# Reshaping a nanobody against a Pleurocapsales tyrosine recombinase

The target was a tyrosine-type recombinase/integrase from Pleurocapsales, possibly a single domain of it: MKNRRRGQAAIWDNGTIKKIRAGLKSPCQRLIFEISLFTGERIGAITQLKVSDIYDEHGLVLETITFSASTRKATKHGSASTRQVPIHPDLLLHFERYSPPSHGFLFPSGSSSGHITPKAVDKYWRKILSDYGITGFSTHSSRRWVINSLRKTGISIVTIGELMGMSINTVRHYLDNDPTECARAIATLSV

The starting binder was a 120-residue nanobody, numbered sequentially along its chain: DVQLVESGGGLVQAGGSLGLSCAASGTISRLYIVGWYRQAPGKQREMVATSVSASYIEYADSAKGRFTISRDNAKNTVYLQMNSLKPEDTAVYYCNYARGRYGGGKLEYWGQGTQVTVSS

In silico complex, binder last:
């Protein structure tokens, strides 16, 4: 079912990201998007974050985000595991500008779960993109974008796997094909 | 209790270039925003450049196109390359590391400053 949403906007790119950012009016929705962009984590886990997952008791942003196994979706290849992600400095700025609740969920709501629902987030992002004529976008696309962005800067797939909390085989599943990569790689040898 | 030490200041002719550096004496988190500020005699301290990351940098209008901030987290050092210097760039230049926290207040370190003098 996900693959049926692979239109021109199925893959996050800088242009699509800019359009989403321009349309985000809610501080809550903006922060959720930035966390998704800088971690590649699924919206389900992001919406369940607690204030204590981000801020210490003095209001200082922590060095890493911990996504507990209980909030992460299990995959076909095994149960979900806890994931720890170093906070990107640009993401830190968003956390420092955000006004969190004193405790509890970082994104509280009146929903039965007590936090903003993934469906509400998904619906809002799709609305923004539809105003630009972009369809096929998926809130699951951030993982692919993060993996490929890191790869393009030369980060090894071993390191990407460690960062993303996934096996090398799973990382390979997300990688875009680049038919020129081997030619570029051999050209870096120097004698 | 990190100390910041600026270096690279001095006297330079108008149109010249000068490179400033700021070394931190201890471990400092990669999450601090780094910046260069300056204060001319009789004026308030003003921002010259700040960097959150290599891709998120802000310059004062007076510095844009002439000055370049950079940082090396492995060396705990921040740099300011100043080109096309003008007499109005004469000031004491300070480096700064800063972080905010929710609920107000911030954590910051300042250097002692380094004098830059641009002669006409």
């Amino acid at each position: 079912m996900k693959n049926r949403r692979r239109g021109q906007a199925a893959i996050w790119d800088n242009g699509t990201i800019k359009k989403i950012r321009a349309g985000l009016k809610s501080p809550c929705q903006r922060l959720i998007f930035e966390i998704s962009l800088f971690t590649g984590e699924r919206i389900g886990a992001i919406t369940q974050l607690k204030v204590s997952d981000i801020y210490d008791e003095h209001g200082l942003v922590l060095e890493t985000i911990t996504f507990s196994a209980s909030t992460r979706k299990a995959t076909k290849h095994g149960s979900a595991s806890t994931r720890q992600v170093p906070i990107h400095p640009d993401l830190l700025l968003h956390f420092e500008r955000y006004s969190p609740p004193s405790h509890g969920f970082l994104f509280p709501s009146g929903s039965s779960s007590g936090h903003i629902t993934p469906k509400a987030v998904d619906k809002y992002w799709r609305k923004i993109l539809s105003d630009y004529g972009i369809t096929g976008f998926s809130t699951h696309s951030s993982r692919r974008w993060v993996i490929n962005s890191l790869r393009k800067t030369g980060i090894s797939i071993v390191t990407i796997g460690e960062l993303m909390g996934m096996s090398i085989n799973t990382v390979r599943h997300y990688l875009d094909n680049d038919p020129t990569e081997c030619a570029r790689a051999i050209a870096t040898l120097s004698v | 209790d990190v100390q910041l030490v600026e270096s690279g200041g001095g006297l330079v002719q108008a149109g010249g270039s000068l490179g400033l550096s700021c070394a931190a004496s201890g471990t400092i988190s990669r999450l601090y925003i780094v910046g260069w500020y300056r204060q001319a005699p009789g004026k308030q301290r003003e921002m010259v450049a700040t960097s959150v990351s290599a891709s998120y940098i802000e310059y004062a209008d007076s510095a844009k196109g002439r000055f370049t901030i950079s940082r090396d987290n492995a060396k705990n050092t921040v740099y300011l390359q100043m080109n096309s210097l003008k007499p109005e760039d004469t000031a004491v230049y300070y480096c700064n590391y800063a972080r905010g926290r929710y609920g107000g207040g911030k954590l910051e370190y300042w250097g002692q400053g380094t004098q830059v003098t641009v002669s006409s």

The site on the target combined a helical face (Pro89, Asp90, Leu92, Leu93, Phe95, Glu96) with loops running from Tyr55 to Glu63 and around Ile87 and Pro100. Its hydrophobic side chains lay among acidic ones, and all three of the binder's CDR loops reached it. Every structure and binding outcome here was computed rather than measured.

## Step 1: L31Y, V52W, Y56E

The binder's Leu31 (CDR1) lay against target Glu63, Pro89 and Leu92. In CDR2, Val52 touched target Pro89 and Leu93, and Tyr56 touched Asp90 and Leu93. With the starting design as the baseline, these replacements lowered predicted affinity. No reliable pose emerged. Two bulky rings may have crowded the surface, or the new acid may have repelled Asp90.

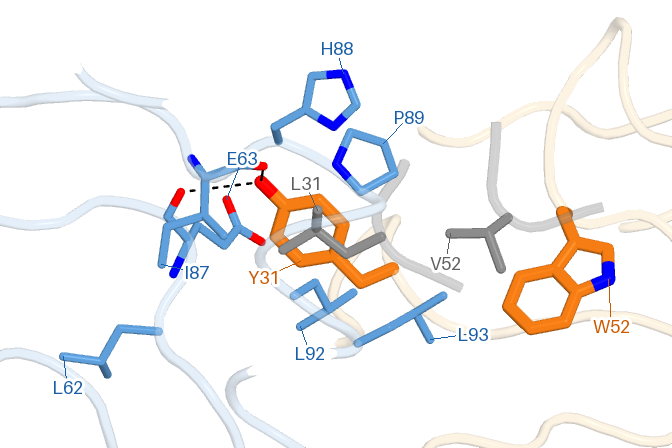
L31Y and V52W near target Glu63, Pro89 and Leu93, with old side chains gray, new ones orange and target residues blue. These views use one predicted model apiece and draw its polar contacts as dashes; the description keeps to bonds found in a majority of the models.

## Step 2: L31Y, S53A, Y102F

Besides Leu31, this step replaced the binder's Ser53 (CDR2), hydrogen-bonded to target Asp90, and Tyr102 (CDR3), which rested on target Tyr55, Gly59 and Pro100 and shared a backbone hydrogen bond with Gly59. The binder was now predicted to bind much less readily. Its placement was uncertain, though alanine could not have kept serine's side-chain bond.

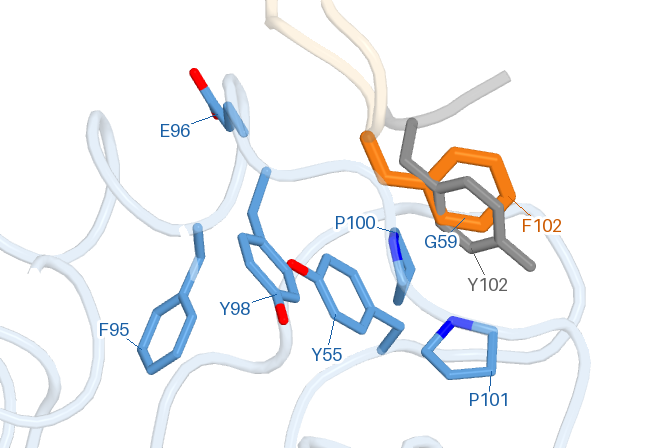
Y102F near target Tyr55, Gly59 and Pro100.

## Step 3: R30Y, R99E, L107I

The binder's Arg30 (CDR1) hydrogen-bonded to the target's Ile87 backbone. In CDR3, Arg99 and Leu107 touched target Leu60, and Arg99 also bonded to the Val61 backbone. The prediction was a far worse binder, without a dependable pose. Losing two positive charges and adding a negative one probably suited this acidic site poorly.

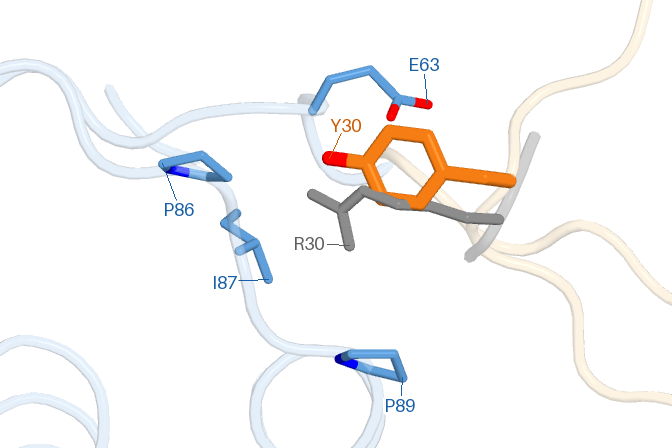
R30Y, overlaid on the earlier pose, near target Glu63 and Ile87.

## Step 4: R30Q, L31I, I33V

These replacements all fell in CDR1, at Arg30, Leu31 and Ile33, the last of which only grazed target Leu93. Against the running best, they sharply lowered predicted affinity. With no trustworthy pose, the loss could not be traced to any one of them.

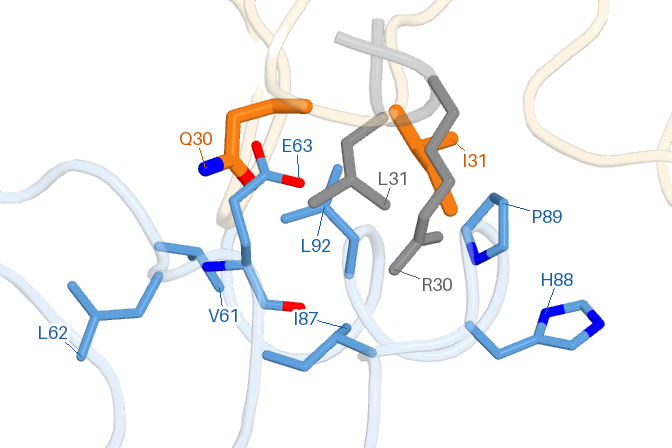
L31I and R30Q, overlaid on the earlier pose, near target Glu63, Ile87 and Pro89.

## Step 5: V52P, G100L, Y102I

Alongside Val52 and Tyr102, this step replaced the binder's Gly100 (CDR3), whose backbone hydrogen-bonded to target Glu96. The binder was now expected to bind more readily, and became the running best with all three replacements.

Pro52 touched target Leu93, and Leu100 leaned on Glu96. Ile102 kept the tyrosine's contacts, backbone bond included, and added Glu96. Extra hydrophobic packing and a stiffer CDR2 may have helped, but no replacement was tested alone.

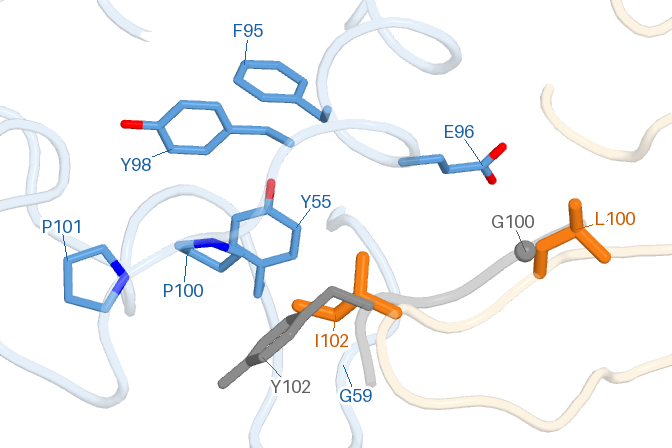
Y102I and G100L near target Tyr55, Gly59, Glu96 and Pro100.

## Step 6: S29N, L31D, I102Y

The binder's Ser29 (CDR1) hydrogen-bonded to target Glu63, Leu31 held its hydrophobic patch, and Ile102 reverted to tyrosine. Together these gave a much worse predicted binder with no convincing pose. An aspartate beside target Glu63 and Leu92 was a plausible culprit, being charged where leucine had been oily.

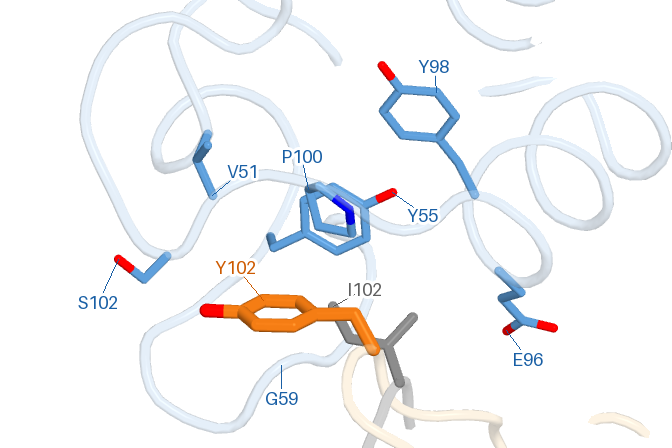
I102Y near target Tyr55, Gly59 and Pro100.

## Step 7: R99V

In the running best, the binder's Arg99 had a salt bridge to target Glu63 as well as its Leu60 and Val61 contacts. Relative to that design, valine cut predicted affinity steeply. The pose was unresolved, but a short, uncharged side chain could supply neither arginine's reach nor its salt bridge.

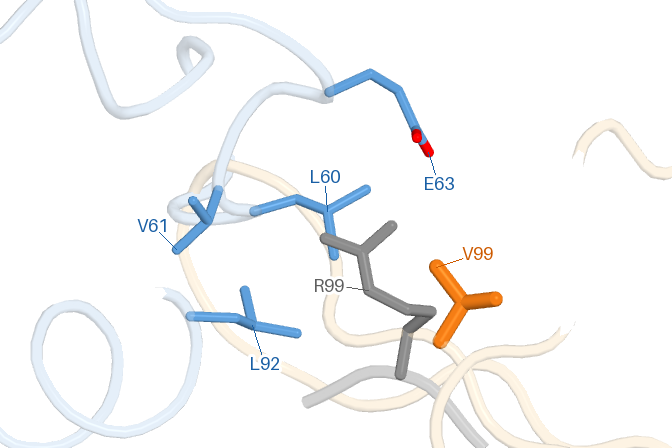
R99V, overlaid on the earlier pose, near target Leu60, Val61 and Glu63.

## Step 8: L31I

This replacement moved one methyl group in the binder side chain that touched target Glu63, Pro89 and Leu92. The binder was now modelled as binding less readily.

Ile31 retained only Pro89. Binder Arg30 traded its Ile87 bond for packing and a salt bridge with Glu63, while Arg99 reached Leu92. Those gains apparently did not compensate, suggesting that leucine's shape mattered as well as its hydrophobicity.

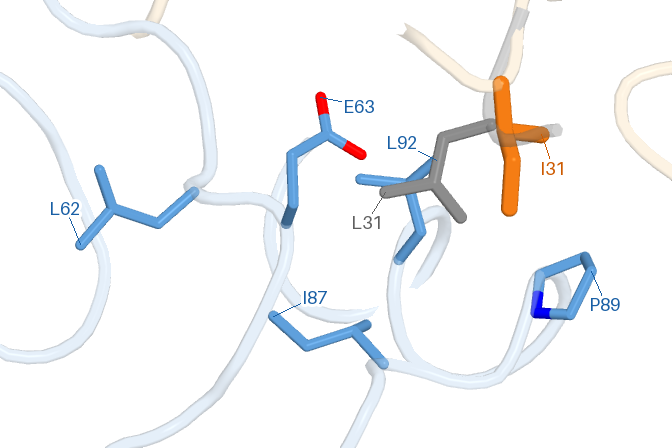
L31I near target Glu63, Pro89 and Leu92.

## Step 9: R99I

Isoleucine replaced the binder arginine that engaged target Leu60, Val61 and Glu63. The result was a far worse predicted binder that could not be placed reliably. As with valine, hydrophobic bulk seemed no substitute for a long, positively charged hydrogen-bond donor.

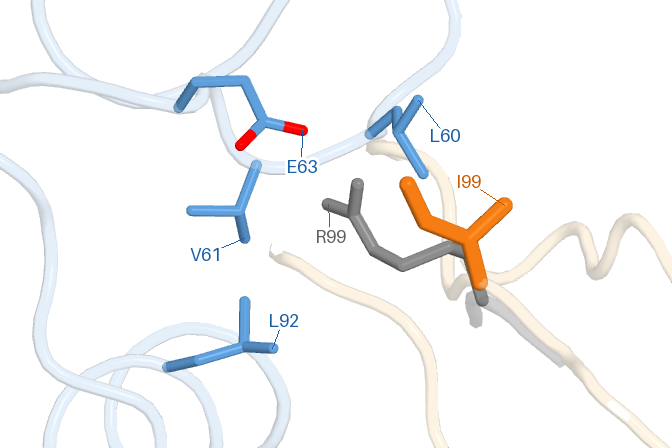
R99I, overlaid on the earlier pose, near target Leu60, Val61 and Glu63.

## Step 10: L31I, S53R, R99Q

Leu31 and Arg99 changed along with the binder's Ser53, which now touched target Pro89 while bonding to Asp90. Compared with the running best, predicted affinity fell a long way. No firm pose was found. Any attraction between Arg53 and Asp90 seemingly failed to offset the other changes.

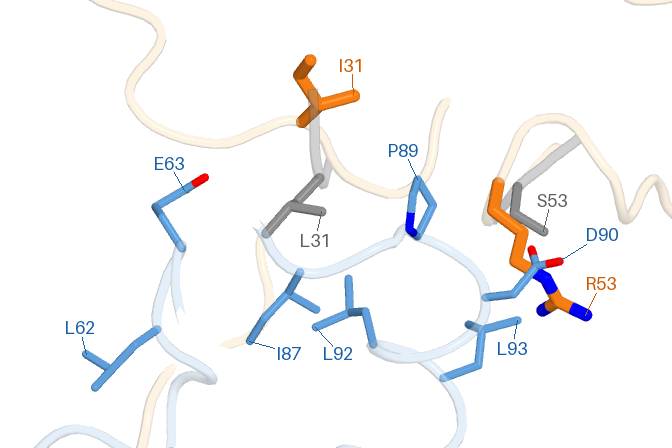
S53R and L31I, overlaid on the earlier pose, near target Pro89, Asp90 and Leu92.

## Step 11: R30I, R99S, I102P

All three original binder residues hydrogen-bonded to target backbone: Arg30 to Ile87, Arg99 to Val61 and Ile102 to Gly59. The binder was now expected to bind far less readily. Its pose was uncertain, but both guanidinium groups were gone and proline has no backbone NH, so all three bonds were plausibly at risk.

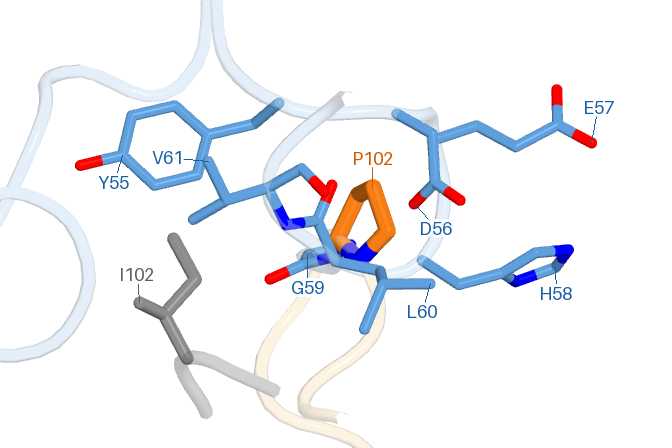
I102P, overlaid on the earlier pose, near target Tyr55, Gly59 and Leu60.

## Step 12: L31I, S55R, R99N

Here Leu31 and Arg99 were replaced together with the binder's Ser55 (CDR2), another hydrogen-bond partner of target Asp90. The model gave a much worse binder and no credible pose. Since losing Leu31 or Arg99 had each been costly alone, little could be learned about Arg55.

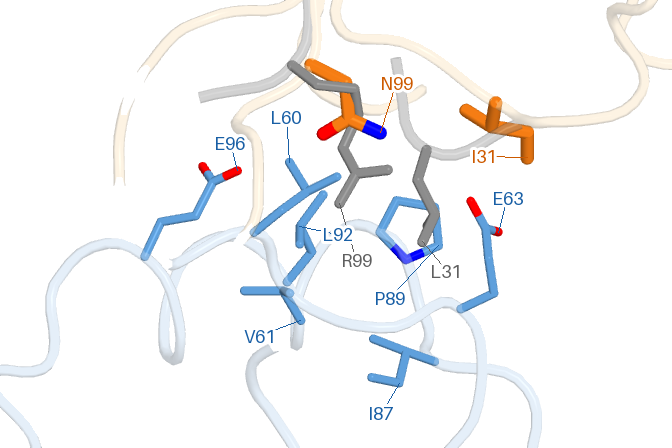
L31I and R99N, overlaid on the earlier pose, near target Val61, Glu63 and Pro89.

## Step 13: P52N

The binder's Pro52 rested on target Leu93. Taking the running best as the baseline, asparagine lowered predicted affinity. Asn52 made no lasting contact, and binder Leu31 and Ser53 lost their hold on Pro89 and Asp90, respectively. A compact nonpolar residue here probably helped seat its neighbors.

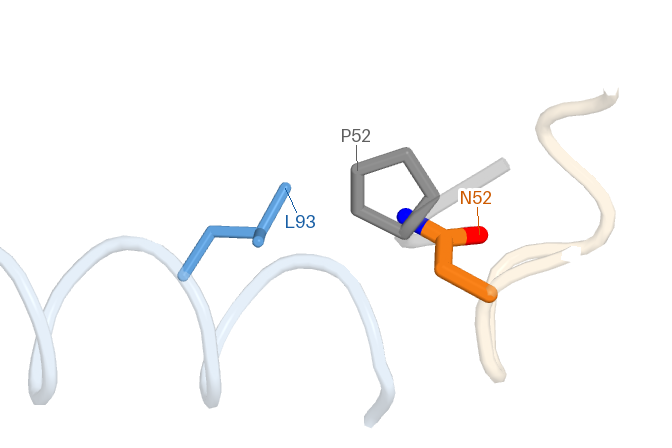
P52N near target Leu93.

## Step 14: P52E, S53N, I102N

This step replaced the binder's Pro52 and Ser53, facing the target helix, and Ile102, nestled against Tyr55, Gly59, Glu96 and Pro100. The binder was now predicted to bind much less readily.

Glu52 found no stable partner, and Asn53 kept Pro89 but lost Asp90. Asn102 gained hydrogen bonds to the target backbone at Phe95, Glu96 and Tyr98. However, the binder's Leu31 lost Pro89, Ser55 lost Asp90, and Arg99 lost its salt bridge. The new bonds apparently could not repay this wider loosening.

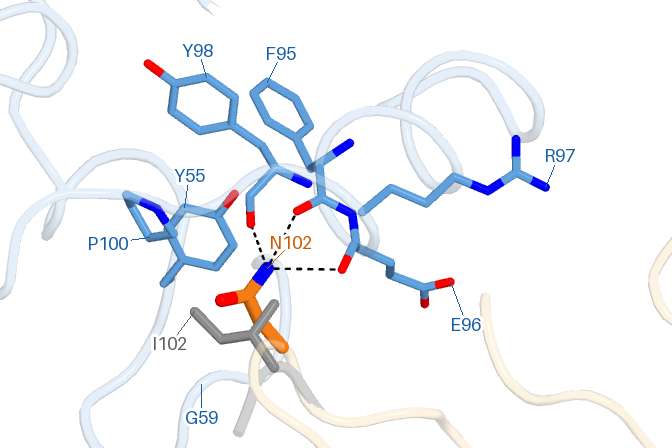
I102N near target Phe95, Glu96 and Tyr98.

## Step 15: E108Q

The binder's Glu108 (CDR3) had no persistent contact with the target. Changing it to glutamine gave a better predicted binder, which became the running best.

Gln108 made no lasting contact either. Binder Arg99 switched its salt bridge from Glu63 to Asp56, Arg30 bonded to the Glu63 backbone, and Leu100 gained a backbone bond with Val61. Meanwhile Pro52 left Leu93, and Ile102 left Glu96. Removing a negative charge may have eased repulsion from the acidic site, though direct contacts did not explain the gain.

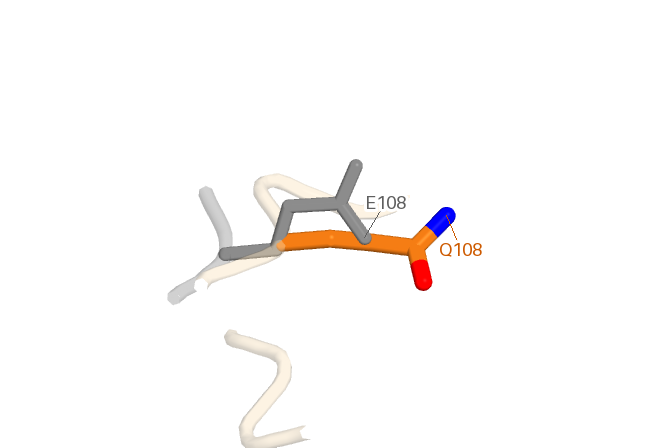
E108Q, with the old binder overlaid on the new pose and no target residue close enough to draw.

## The resulting design

The best design overall carried V52P, G100L, Y102I and E108Q: DVQLVESGGGLVQAGGSLGLSCAASGTISRLYIVGWYRQAPGKQREMVATSPSASYIEYADSAKGRFTISRDNAKNTVYLQMNSLKPEDTAVYYCNYARLRIGGGKLQYWGQGTQVTVSS

It was predicted to bind far better than the start, with a confidently modelled interface.

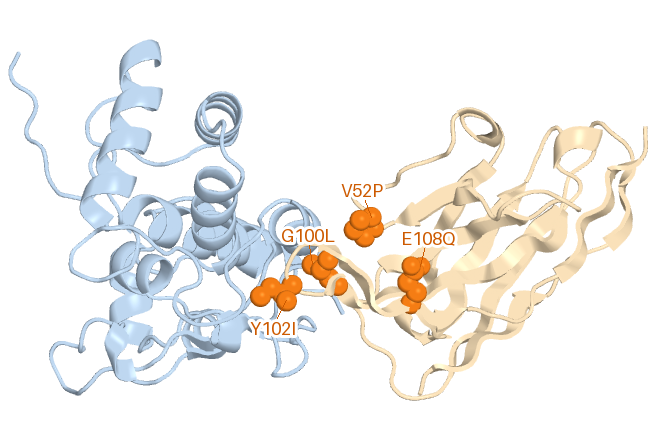
The final complex, with the target pale blue, the binder pale orange and side chains differing from the start as orange spheres.

## What this target wants from a binder

The predictions favored leucine at binder position 31, against target Pro89 and Leu92, and arginine at 99, reaching the Val61 backbone and a nearby acid. They also favored, as a set, proline at 52, leucine at 100 against target Val61, Leu92, Phe95 and Glu96, and isoleucine at 102 against Val51, Tyr55 and Pro100, with its backbone bonded to Gly59.

In the final model, binder Ser29 and Arg30 engaged target Glu63, Ser53 bonded to Asp90, and Lys106 paired with Glu96. Tyr56 covered target Leu93, while Arg101 and Leu107 covered Leu60. None of these positions was tested alone.

Neutral glutamine was preferred to glutamate at 108. The predictions argued against isoleucine at 31, asparagine at 52 and shorter, uncharged residues at 99, and more tentatively against adding acids anywhere facing this already acidic site.